The target is an HTH LytTR-type domain-containing protein from Spirosoma, or one domain of it: MNKQTHQTDQTIKIPGIVKPISIGLITHCKGYGNYTLIYRLGEKYPIVSSWTLKLFEKQLPSFLRANKSTLINHRHIMSIERLDGRSLEFMLANDGPVMVARRRVQGIRAKLAQLQNQQESAASFARLA

The starting binder is an antibody Fv: VH: EVQLVQSGAEVKKPGESLKISCKGSGYNFEDYGIGWVRQMPGKGLEWMGLIIIIVLFTEYSPSFQGQVTISADKSITTAYLQWSSLKASDTAMYYCARFDGVDKNSYHSWGQGTLVTVSS VL: DIVMTQTPLSSPVTLGQPASISCRSSQSVLFDDDDTRLSWLQQRPGQPPRLLIYEASNRASGVPDRFSGSGAGTDFTLKISRVEAEDVGVYYCMQLAQFPHTFGGGTKVEIK

Predicted complex (target, then binder):
């Protein structure tokens, strides 16, 4: 039985990294000094990049900037927790919890809603067609 | 109570090798980096380089590239600074400092220093 | 490399009076168009350095409020509002905006 999946096979090319990195496998990116650490599903250790986290945010527009140091692939969020009514915390499969900075909470909610609508609209359109 | 405890003072001759240590405790060692700083007698501070512990990745100041080796052993929470052949000009105090990769409290915690004296 | 220039080299001050230390960088220390990566360190005689100020103006934990940092871009100032005997030592600015991280030459604060 041949299963067709339409996964994004999109990759990102990073200076100094020979092979392009699969965007779908990136779970999150962490700023680390002047570097960014790129974490991937199924890999114990991150890739080190000289690109800044802000540059990764621009190159990966569907990712969520939770705080100064963490950019998250929304597709790898396992759960979202409210801690005290004004805080959010993301749970990732391959790392500990990530706190969302208070000033970013509203923007994160808006972006999650936008990403959900895009997915639902695509699915609804496919069913009608 | 983050602590960085460095190895004791060293008296060496030119041409000898040396490896000094910086042991971290009171925190998850893998989550941080360790930077090394030289202070020559009566002089200011000089950044030598750092190691990102989780991947053992090193960054060196151009002035020290090829002159020293920075390394770490995660299993005993210890970073190292190493010379293969000491020179008299290596006489200095050497500090380690914890590097918080998210910029806010980088170089907050320091070792007590290791005095290295290189003379004939 | 970003060159950090401190003035004065020596700041003798009367106990209880203010001190002001200047640090100028050869280029901006704004990292990623967001963080000002400028720190101030204190080194008391015979001791390791101690972090006083991070991100130009934030006091590190346990630092008295008589220490304040200010500035932006390439010009930064550390002020001690009322110098105490325990403030004797050498003060360094440090940039963390790019590798190599670099220090200013230091300013010696002493009681006259």
């Amino acid at each position: 039985m041949n299963k067709q999946t339409h996964q994004t096979d999109q990759t990102i090319k990073i200076p100094g990294i020979v092979k392009p990195i699969s965007i779908g496998l990136i779970t999150h990116c962490k700023g680390y000094g002047n570097y960014t650490l790129i974490y991937r599903l199924g890999e114990k250790y991150p890739i080190v990049s000289s690109w800044t986290l802000k540059l990764f945010e621009k190159q990966l527009p569907s990712f969520l900037r939770a705080n100064k140091s963490t950019l998250i692939n929304h597709r790898h969020i396992m759960s979202i927790e409210r801690l005290d009514g004004r805080s959010l915390e993301f749970m990732l499969a391959n790392d500990g919890p990530v706190m969302v900075a208070r000033r970013r909470v509203q923007g994160i909610r808006a972006k999650l809603a936008q990403l959900q609508n895009q997915q639902e609209s695509a699915a609804s359109f496919a069913r009608l067609a | 109570e983050v602590q960085l405890v460095q190895s004791g003072a060293e008296v060496k001759k030119p041409g000898e090798s040396l490896k000094i240590s910086c042991k971290g405790s009171g925190y998850n060692f893998e989550d941080y980096g360790i930077g090394w700083v030289r202070q020559m007698p009566g002089k200011g501070l000089e950044w030598m380089g750092l190691i990102i512990i989780i991947v053992l990745f090193t960054e060196y100041s151009p002035s020290f590239q090829g002159q020293v080796t920075i390394s770490a052993d995660k299993s005993i929470t210890t970073a190292y600074l190493q010379w293969s052949s000491l020179k008299a000009s290596d006489t200095a105090m050497y500090y380690c400092a914890r590097f918080d990769g998210v910029d806010k409290n980088s170089y907050h915690s320091w070792g007590q220093g290791t005095l290295v004296t290189v003379s004939s | 490399d970003i060159v950090m220039t401190q003035t004065p080299l020596s700041s003798p001050v009367t106990l209880g009076q203010p001190a002001s230390i200047s640090c100028r960088s050869s280029q901006s220390v704004l990292f990623d168009d967001d963080d000002t990566r400028l720190s101030w360190l204190q080194q008391r005689p015979g001791q390791p350095p101690r972090l006083l100020i991070y991100e130009a103006s934030n006091r590190a934990s346990g630092v008295p409020d008589r220490f304040s940092g200010s500035g932006a871009g390439t010009d930064f100032t550390l002020k001690i509002s009322r110098v105490e005997a325990e403030d004797v030592g050498v003060y360094y600015c440090m940039q963390l905006a790019q590798f190599p991280h670099t220090f200013g030459g230091g300013t010696k604060v002493e009681i006259k």

The site centers on target Tyr32 to Tyr35, where a short loop joins two strands. Target Pro46 and Val48 offer nonpolar surface, while Thr52, Lys54 and Lys68 offer polar and charged groups. Binder residues are marked HC (heavy chain) or LC (light chain), and numbering is sequential along each chain. Every structure and binding outcome here is computed, with nothing measured.

## HC 54 and 57

Should the mutant with HC Ile54→Leu and HC Phe57→His bind worse than the starting design?

No, it is predicted to bind better and becomes the running best. HC Leu54 keeps the contact with target Pro46 and also reaches target Tyr45. HC His57 lies against target Tyr35 and Val48 as phenylalanine does, but its polar ring adds a hydrogen bond to that tyrosine. Either mutation could account for the gain.

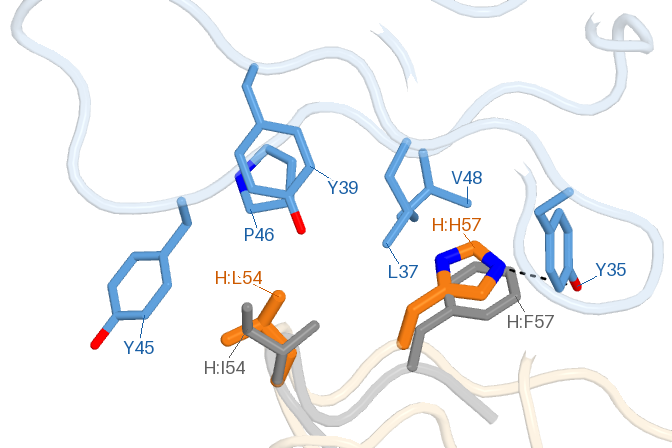
HC Ile54→Leu and Phe57→His, with old side chains gray and new ones orange, beside target Tyr35, Tyr45, Pro46 and Val48 in blue. Here and below, any dashes link polar atoms that lie close in one sampled model; the discussion ignores those that don't recur across predictions.

## HC 57 and 99

How would binding shift with HC His57→Phe and HC Phe99→Tyr?

It is not expected to shift much, so the running best stands. HC 57 loses its hydrogen bond to target Tyr35, while HC 99 trades a backbone bond to target Tyr32 for bonds to target Asn34. These changes may cancel.

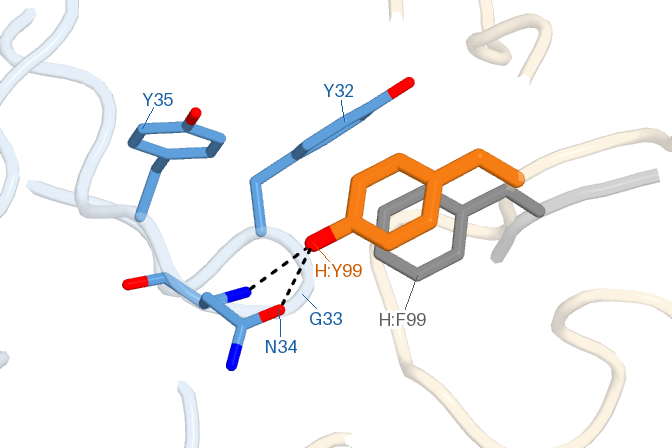
HC Phe99→Tyr with target Tyr32, Gly33, Asn34 and Tyr35.

## LC 37 and 99

Could LC Arg37→Gln with LC Phe99→Val weaken the interaction?

That is unlikely: predicted binding strengthens, and both mutations are carried forward. LC Gln37 lacks arginine's hydrogen bond to the target Gly33 backbone, while the smaller LC Val99 still touches target Asn34 and Tyr35. HC Val55 gains contact with target Val48, and HC Val102 with target Tyr32, though HC His57 lets go of target Tyr35. Better packing may outweigh the lost bonds.

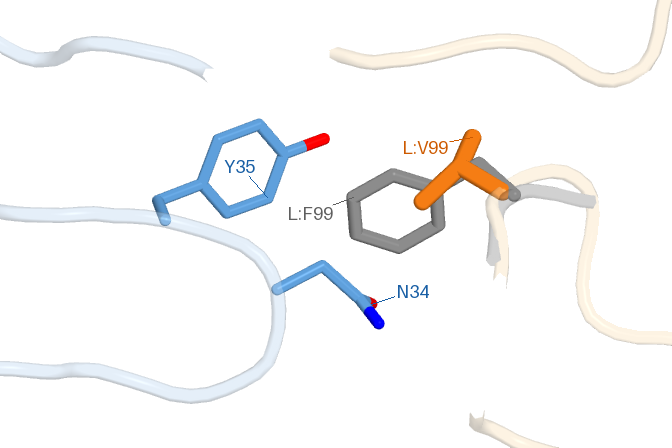
LC Phe99→Val with target Asn34 and Tyr35.

## HC 99 and LC 97

Should HC Phe99→Ser with LC Ala97→Leu count as a gain in binding?

No, the predicted loss is large, and neither is kept. In the running best, HC Phe99 rests on target Tyr32 and Gly33, and the LC Ala97 backbone bonds to target Asn34. The mutant cannot be placed reliably on the target, so lost aromatic packing and crowding by leucine are only possibilities.

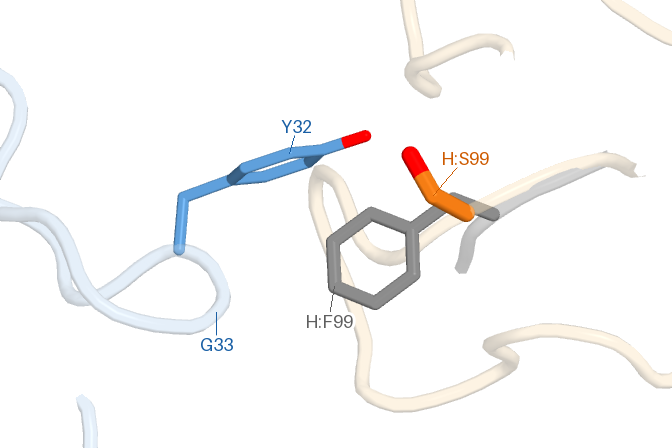
HC Phe99→Ser, laid onto the earlier design's pose, with target Tyr32 and Gly33.

## HC 101 and LC 97

What happens when the binder carries HC Gly101→Tyr and LC Ala97→Gln?

Predicted binding deteriorates sharply, and the mutant is dropped. Beforehand, HC Gly101 bonds backbone to backbone with target Gly33, and LC Ala97 bonds to target Asn34. Such close approaches may leave little room for larger side chains, but there is no trustworthy model of the mutant complex to show it.

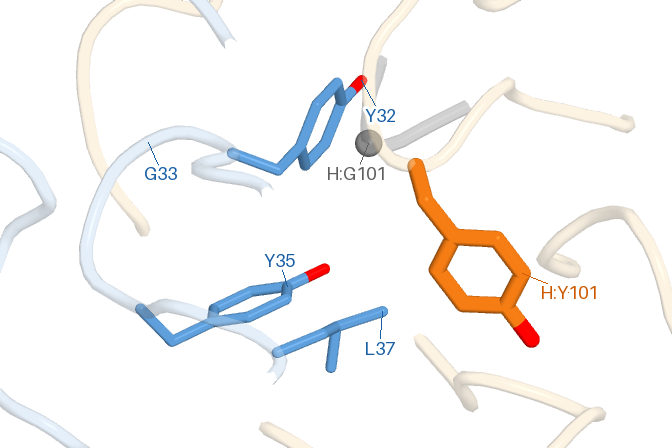
HC Gly101→Tyr with target Tyr32, Gly33, Tyr35 and Leu37.

## LC 31 and 32

Should LC Phe31→Ser with LC Asp32→Thr bind worse than the running best?

Yes, it is predicted to be far worse and is set aside. LC Ser31 loses the ring's contacts with target Asn34 and Thr52. LC Thr32 still touches target Thr52 but lacks aspartate's hydrogen bond to it, and a backbone bond replaces the packing against target Lys54. HC Lys104 also comes close to target Lys68, where like charges may repel.

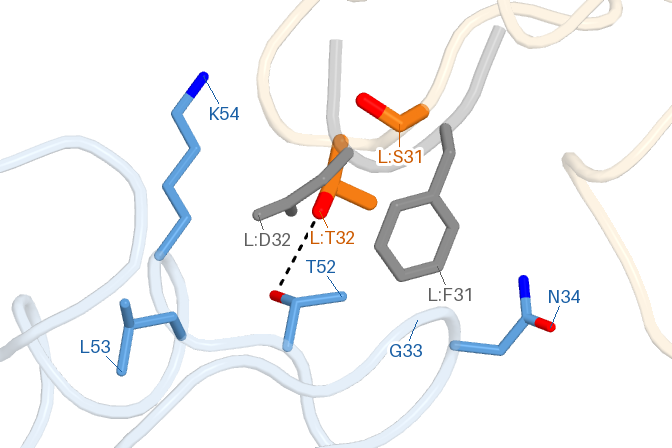
LC Phe31→Ser and Asp32→Thr with target Asn34, Thr52 and Lys54.

## HC 57 and LC 31

How would binding respond to HC His57→Tyr and LC Phe31→Thr?

It is predicted to stay about level, leaving the running best unchanged. HC Tyr57 keeps contact with target Val48 and adds target Tyr35, while LC Thr31 loses target Asn34 and Thr52. The LC 31 ring may be dispensable, which would implicate LC Asp32→Thr in the previous loss, although the tyrosine could be compensating here.

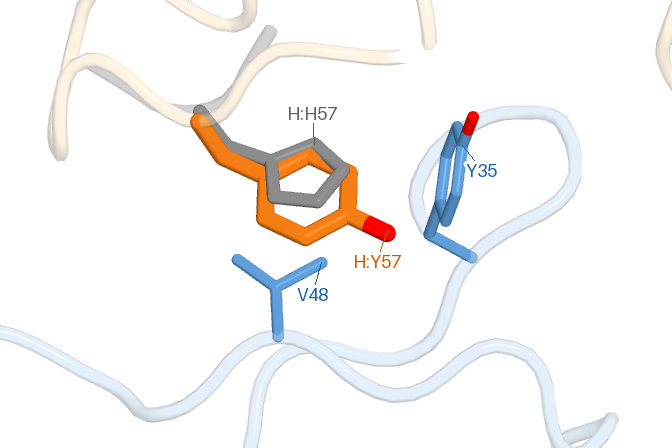
HC His57→Tyr with target Tyr35 and Val48.

## HC 54 and 57 again

Could HC Leu54→Ile with HC His57→Pro weaken the interaction?

Yes, modelled binding weakens greatly, and both are discarded. Where leucine sits against target Tyr45 and Pro46, HC Ile54 only grazes them, and HC Pro57 retains little of histidine's contact with target Val48. Proline also restricts the backbone, so it may distort this part of the binder.

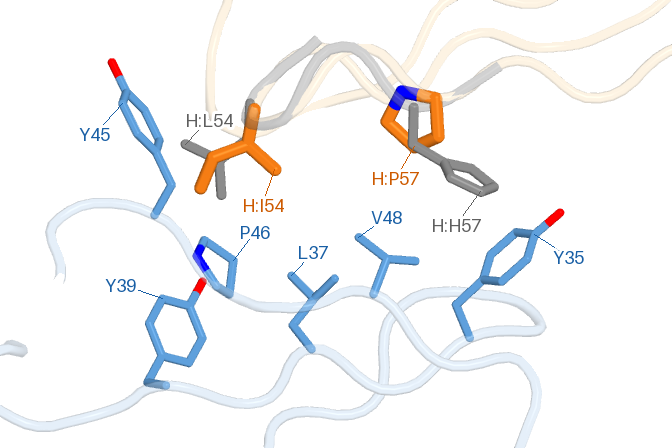
HC Leu54→Ile and His57→Pro with target Tyr39, Tyr45, Pro46 and Val48.

## HC 32 and LC 37

Is HC Tyr32→Glu with LC Gln37→Arg a gain-of-binding mutant?

Yes, it gains predicted binding and becomes the running best. Unlike glutamine, LC Arg37 bonds to the target Gly33 backbone. HC Asn105 now does so too, and LC Glu55 forms a salt bridge with target Lys68. HC 32 only brushes target Tyr32 either way. The added polar contacts plausibly help, but an earlier mutant improves while losing this arginine, so it cannot take sole credit.

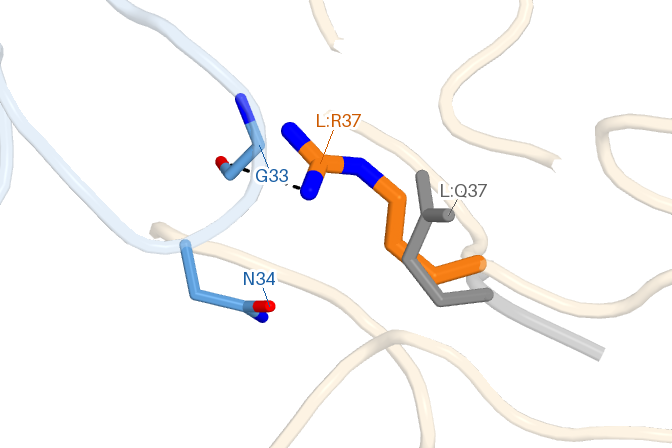
LC Gln37→Arg with target Gly33 and Asn34.

## HC 57 and 99 again

What happens to binding with HC His57→Tyr and HC Phe99→Val?

It is expected to stay level, and neither is adopted. HC Tyr57 again adds contact with target Tyr35. HC Val99 keeps the backbone bond to target Tyr32 but gives up the ring's packing on target Tyr32 and Gly33, and the HC Asn105 bond disappears. Either these losses matter little or the tyrosine offsets them.

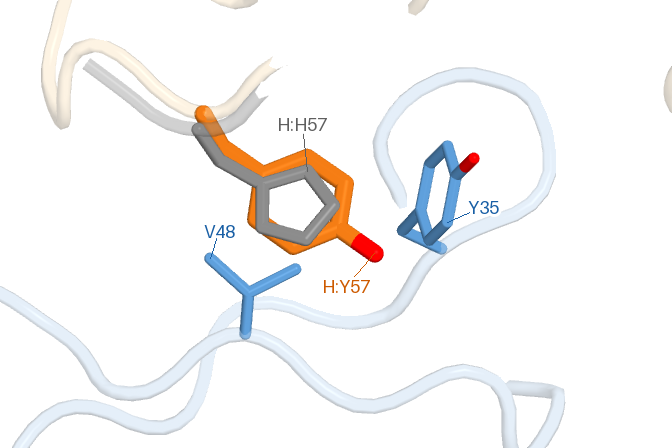
HC His57→Tyr beside target Tyr35 and Val48.

## LC 37 and 97

Should LC Arg37→Gly with LC Ala97→Pro bind worse than the running best?

Yes, predicted binding is much poorer, so the running best holds. Neither LC Gly37 nor HC Asn105 now bonds to target Gly33, and LC Phe31 leaves target Asn34 and Thr52. LC Pro97 preserves the backbone bond to target Asn34, so any harm from proline may come through reshaping its surroundings.

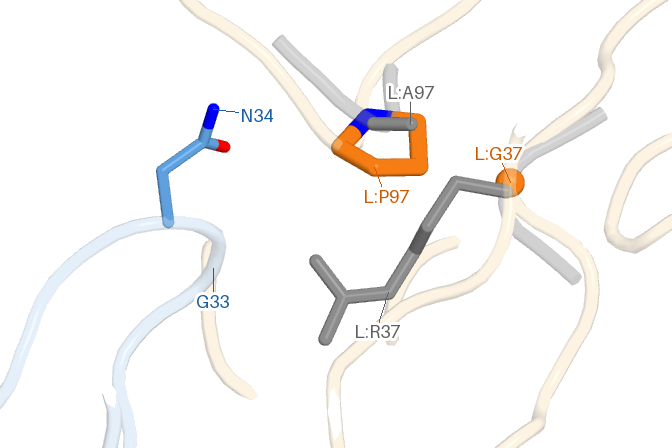
LC Arg37→Gly and Ala97→Pro with target Gly33 and Asn34.

## HC 54 and LC 99

How would binding shift if the binder took on HC Leu54→Ile and LC Val99→Phe?

It is predicted to weaken greatly, and neither starting residue is restored. HC Ile54 still meets target Tyr45 and Pro46, and both LC Phe99 and HC His57 gain contact with target Tyr35, so the mutated residues' contacts do not explain the drop. The cost may lie elsewhere: HC Val55 leaves target Val48, HC Glu59 stops packing against target Tyr35, and the HC Asn105 bond breaks.

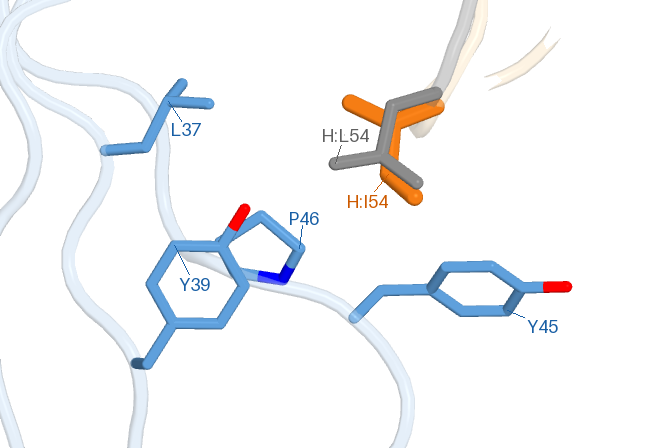
HC Leu54→Ile with target Leu37, Tyr39, Tyr45 and Pro46.

## HC 52 and LC 101

Could HC Ile52→Tyr with LC His101→Leu weaken the interaction?

Yes, the computed loss is large, and the mutant is not kept. HC Tyr52 touches target Tyr32 and Tyr35 just as isoleucine does. LC Leu101, however, cannot supply histidine's hydrogen bond to target Asn34, which also loses its bonds to the LC Leu96 and Ala97 backbones. Disrupting this network is a likely cause, despite a new bond from LC Arg37, though the bulkier tyrosine may contribute.

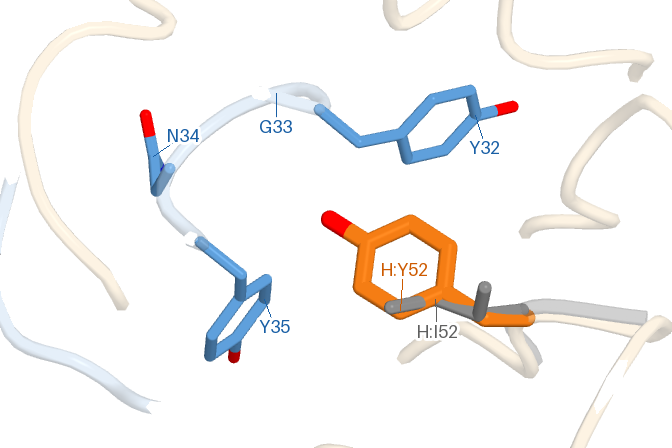
HC Ile52→Tyr with target Tyr32, Gly33, Asn34 and Tyr35.

## HC 32 and 99

Should HC Glu32→Gly with HC Phe99→Trp be considered a gain?

No, the predicted effect is neutral, and the running best stays. HC 32 remains at the fringe of the interface. The larger HC Trp99 keeps phenylalanine's contacts and reaches target Tyr35, perhaps balancing the hydrogen bonds that HC Glu59 and Asn105 lose.

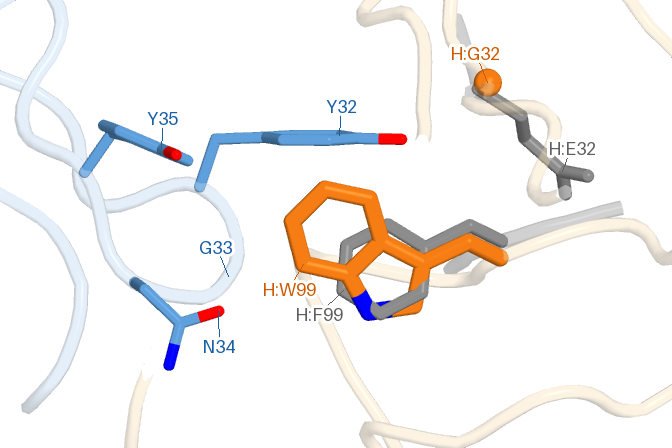
HC Glu32→Gly and Phe99→Trp with target Tyr32, Gly33 and Tyr35.

## What the target wants

The best design overall carries HC Tyr32→Glu, HC Ile54→Leu, HC Phe57→His and LC Phe99→Val, and is predicted to bind far better than the start: VH: EVQLVQSGAEVKKPGESLKISCKGSGYNFEDEGIGWVRQMPGKGLEWMGLIIILVLHTEYSPSFQGQVTISADKSITTAYLQWSSLKASDTAMYYCARFDGVDKNSYHSWGQGTLVTVSS VL: DIVMTQTPLSSPVTLGQPASISCRSSQSVLFDDDDTRLSWLQQRPGQPPRLLIYEASNRASGVPDRFSGSGAGTDFTLKISRVEAEDVGVYYCMQLAQVPHTFGGGTKVEIK

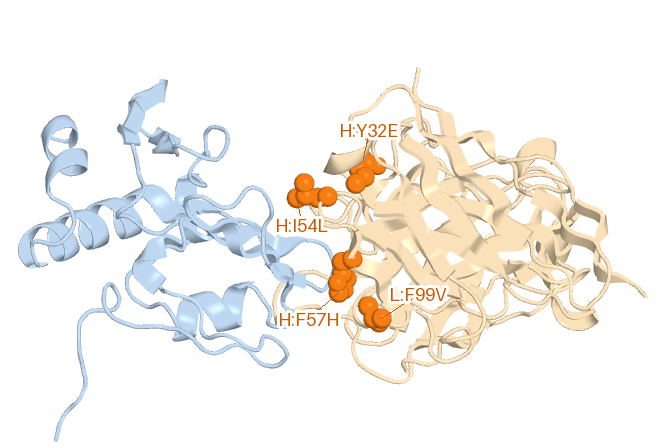
The final complex, with the target pale blue, the binder pale orange and side chains that differ from the start as orange spheres.

Because the mutations come in pairs, preferences at single positions are inferences. The predictions favor a close, hydrogen-bonded fit around the target's short loop. LC His101 and the LC Leu96 and Ala97 backbones hold target Asn34, while HC Gly101, HC Asn105 and LC Arg37 meet target Gly33.

Around that loop, they favor aliphatic side chains: HC Ile52 against target Tyr32 and Tyr35, HC Leu54 and Val55 across target Tyr45, Pro46 and Val48, and a compact valine at LC 99. Acidic side chains suit the polar flank, with LC Asp32 bonding to target Thr52, LC Asp33 pairing with target Lys54, and LC Asp35 and Glu55 with target Lys68. There appears to be latitude for histidine, phenylalanine or tyrosine at HC 57, and for an aromatic residue or valine at HC 99.

The predictions argue against replacing LC Ala97 or returning HC 54 to isoleucine, since every such mutant fares far worse. On the evidence of one mutant each, they also discourage bulk at HC 52 or HC 101, proline at HC 57, serine at HC 99, and giving up the hydrogen bonds of LC Asp32 or LC His101.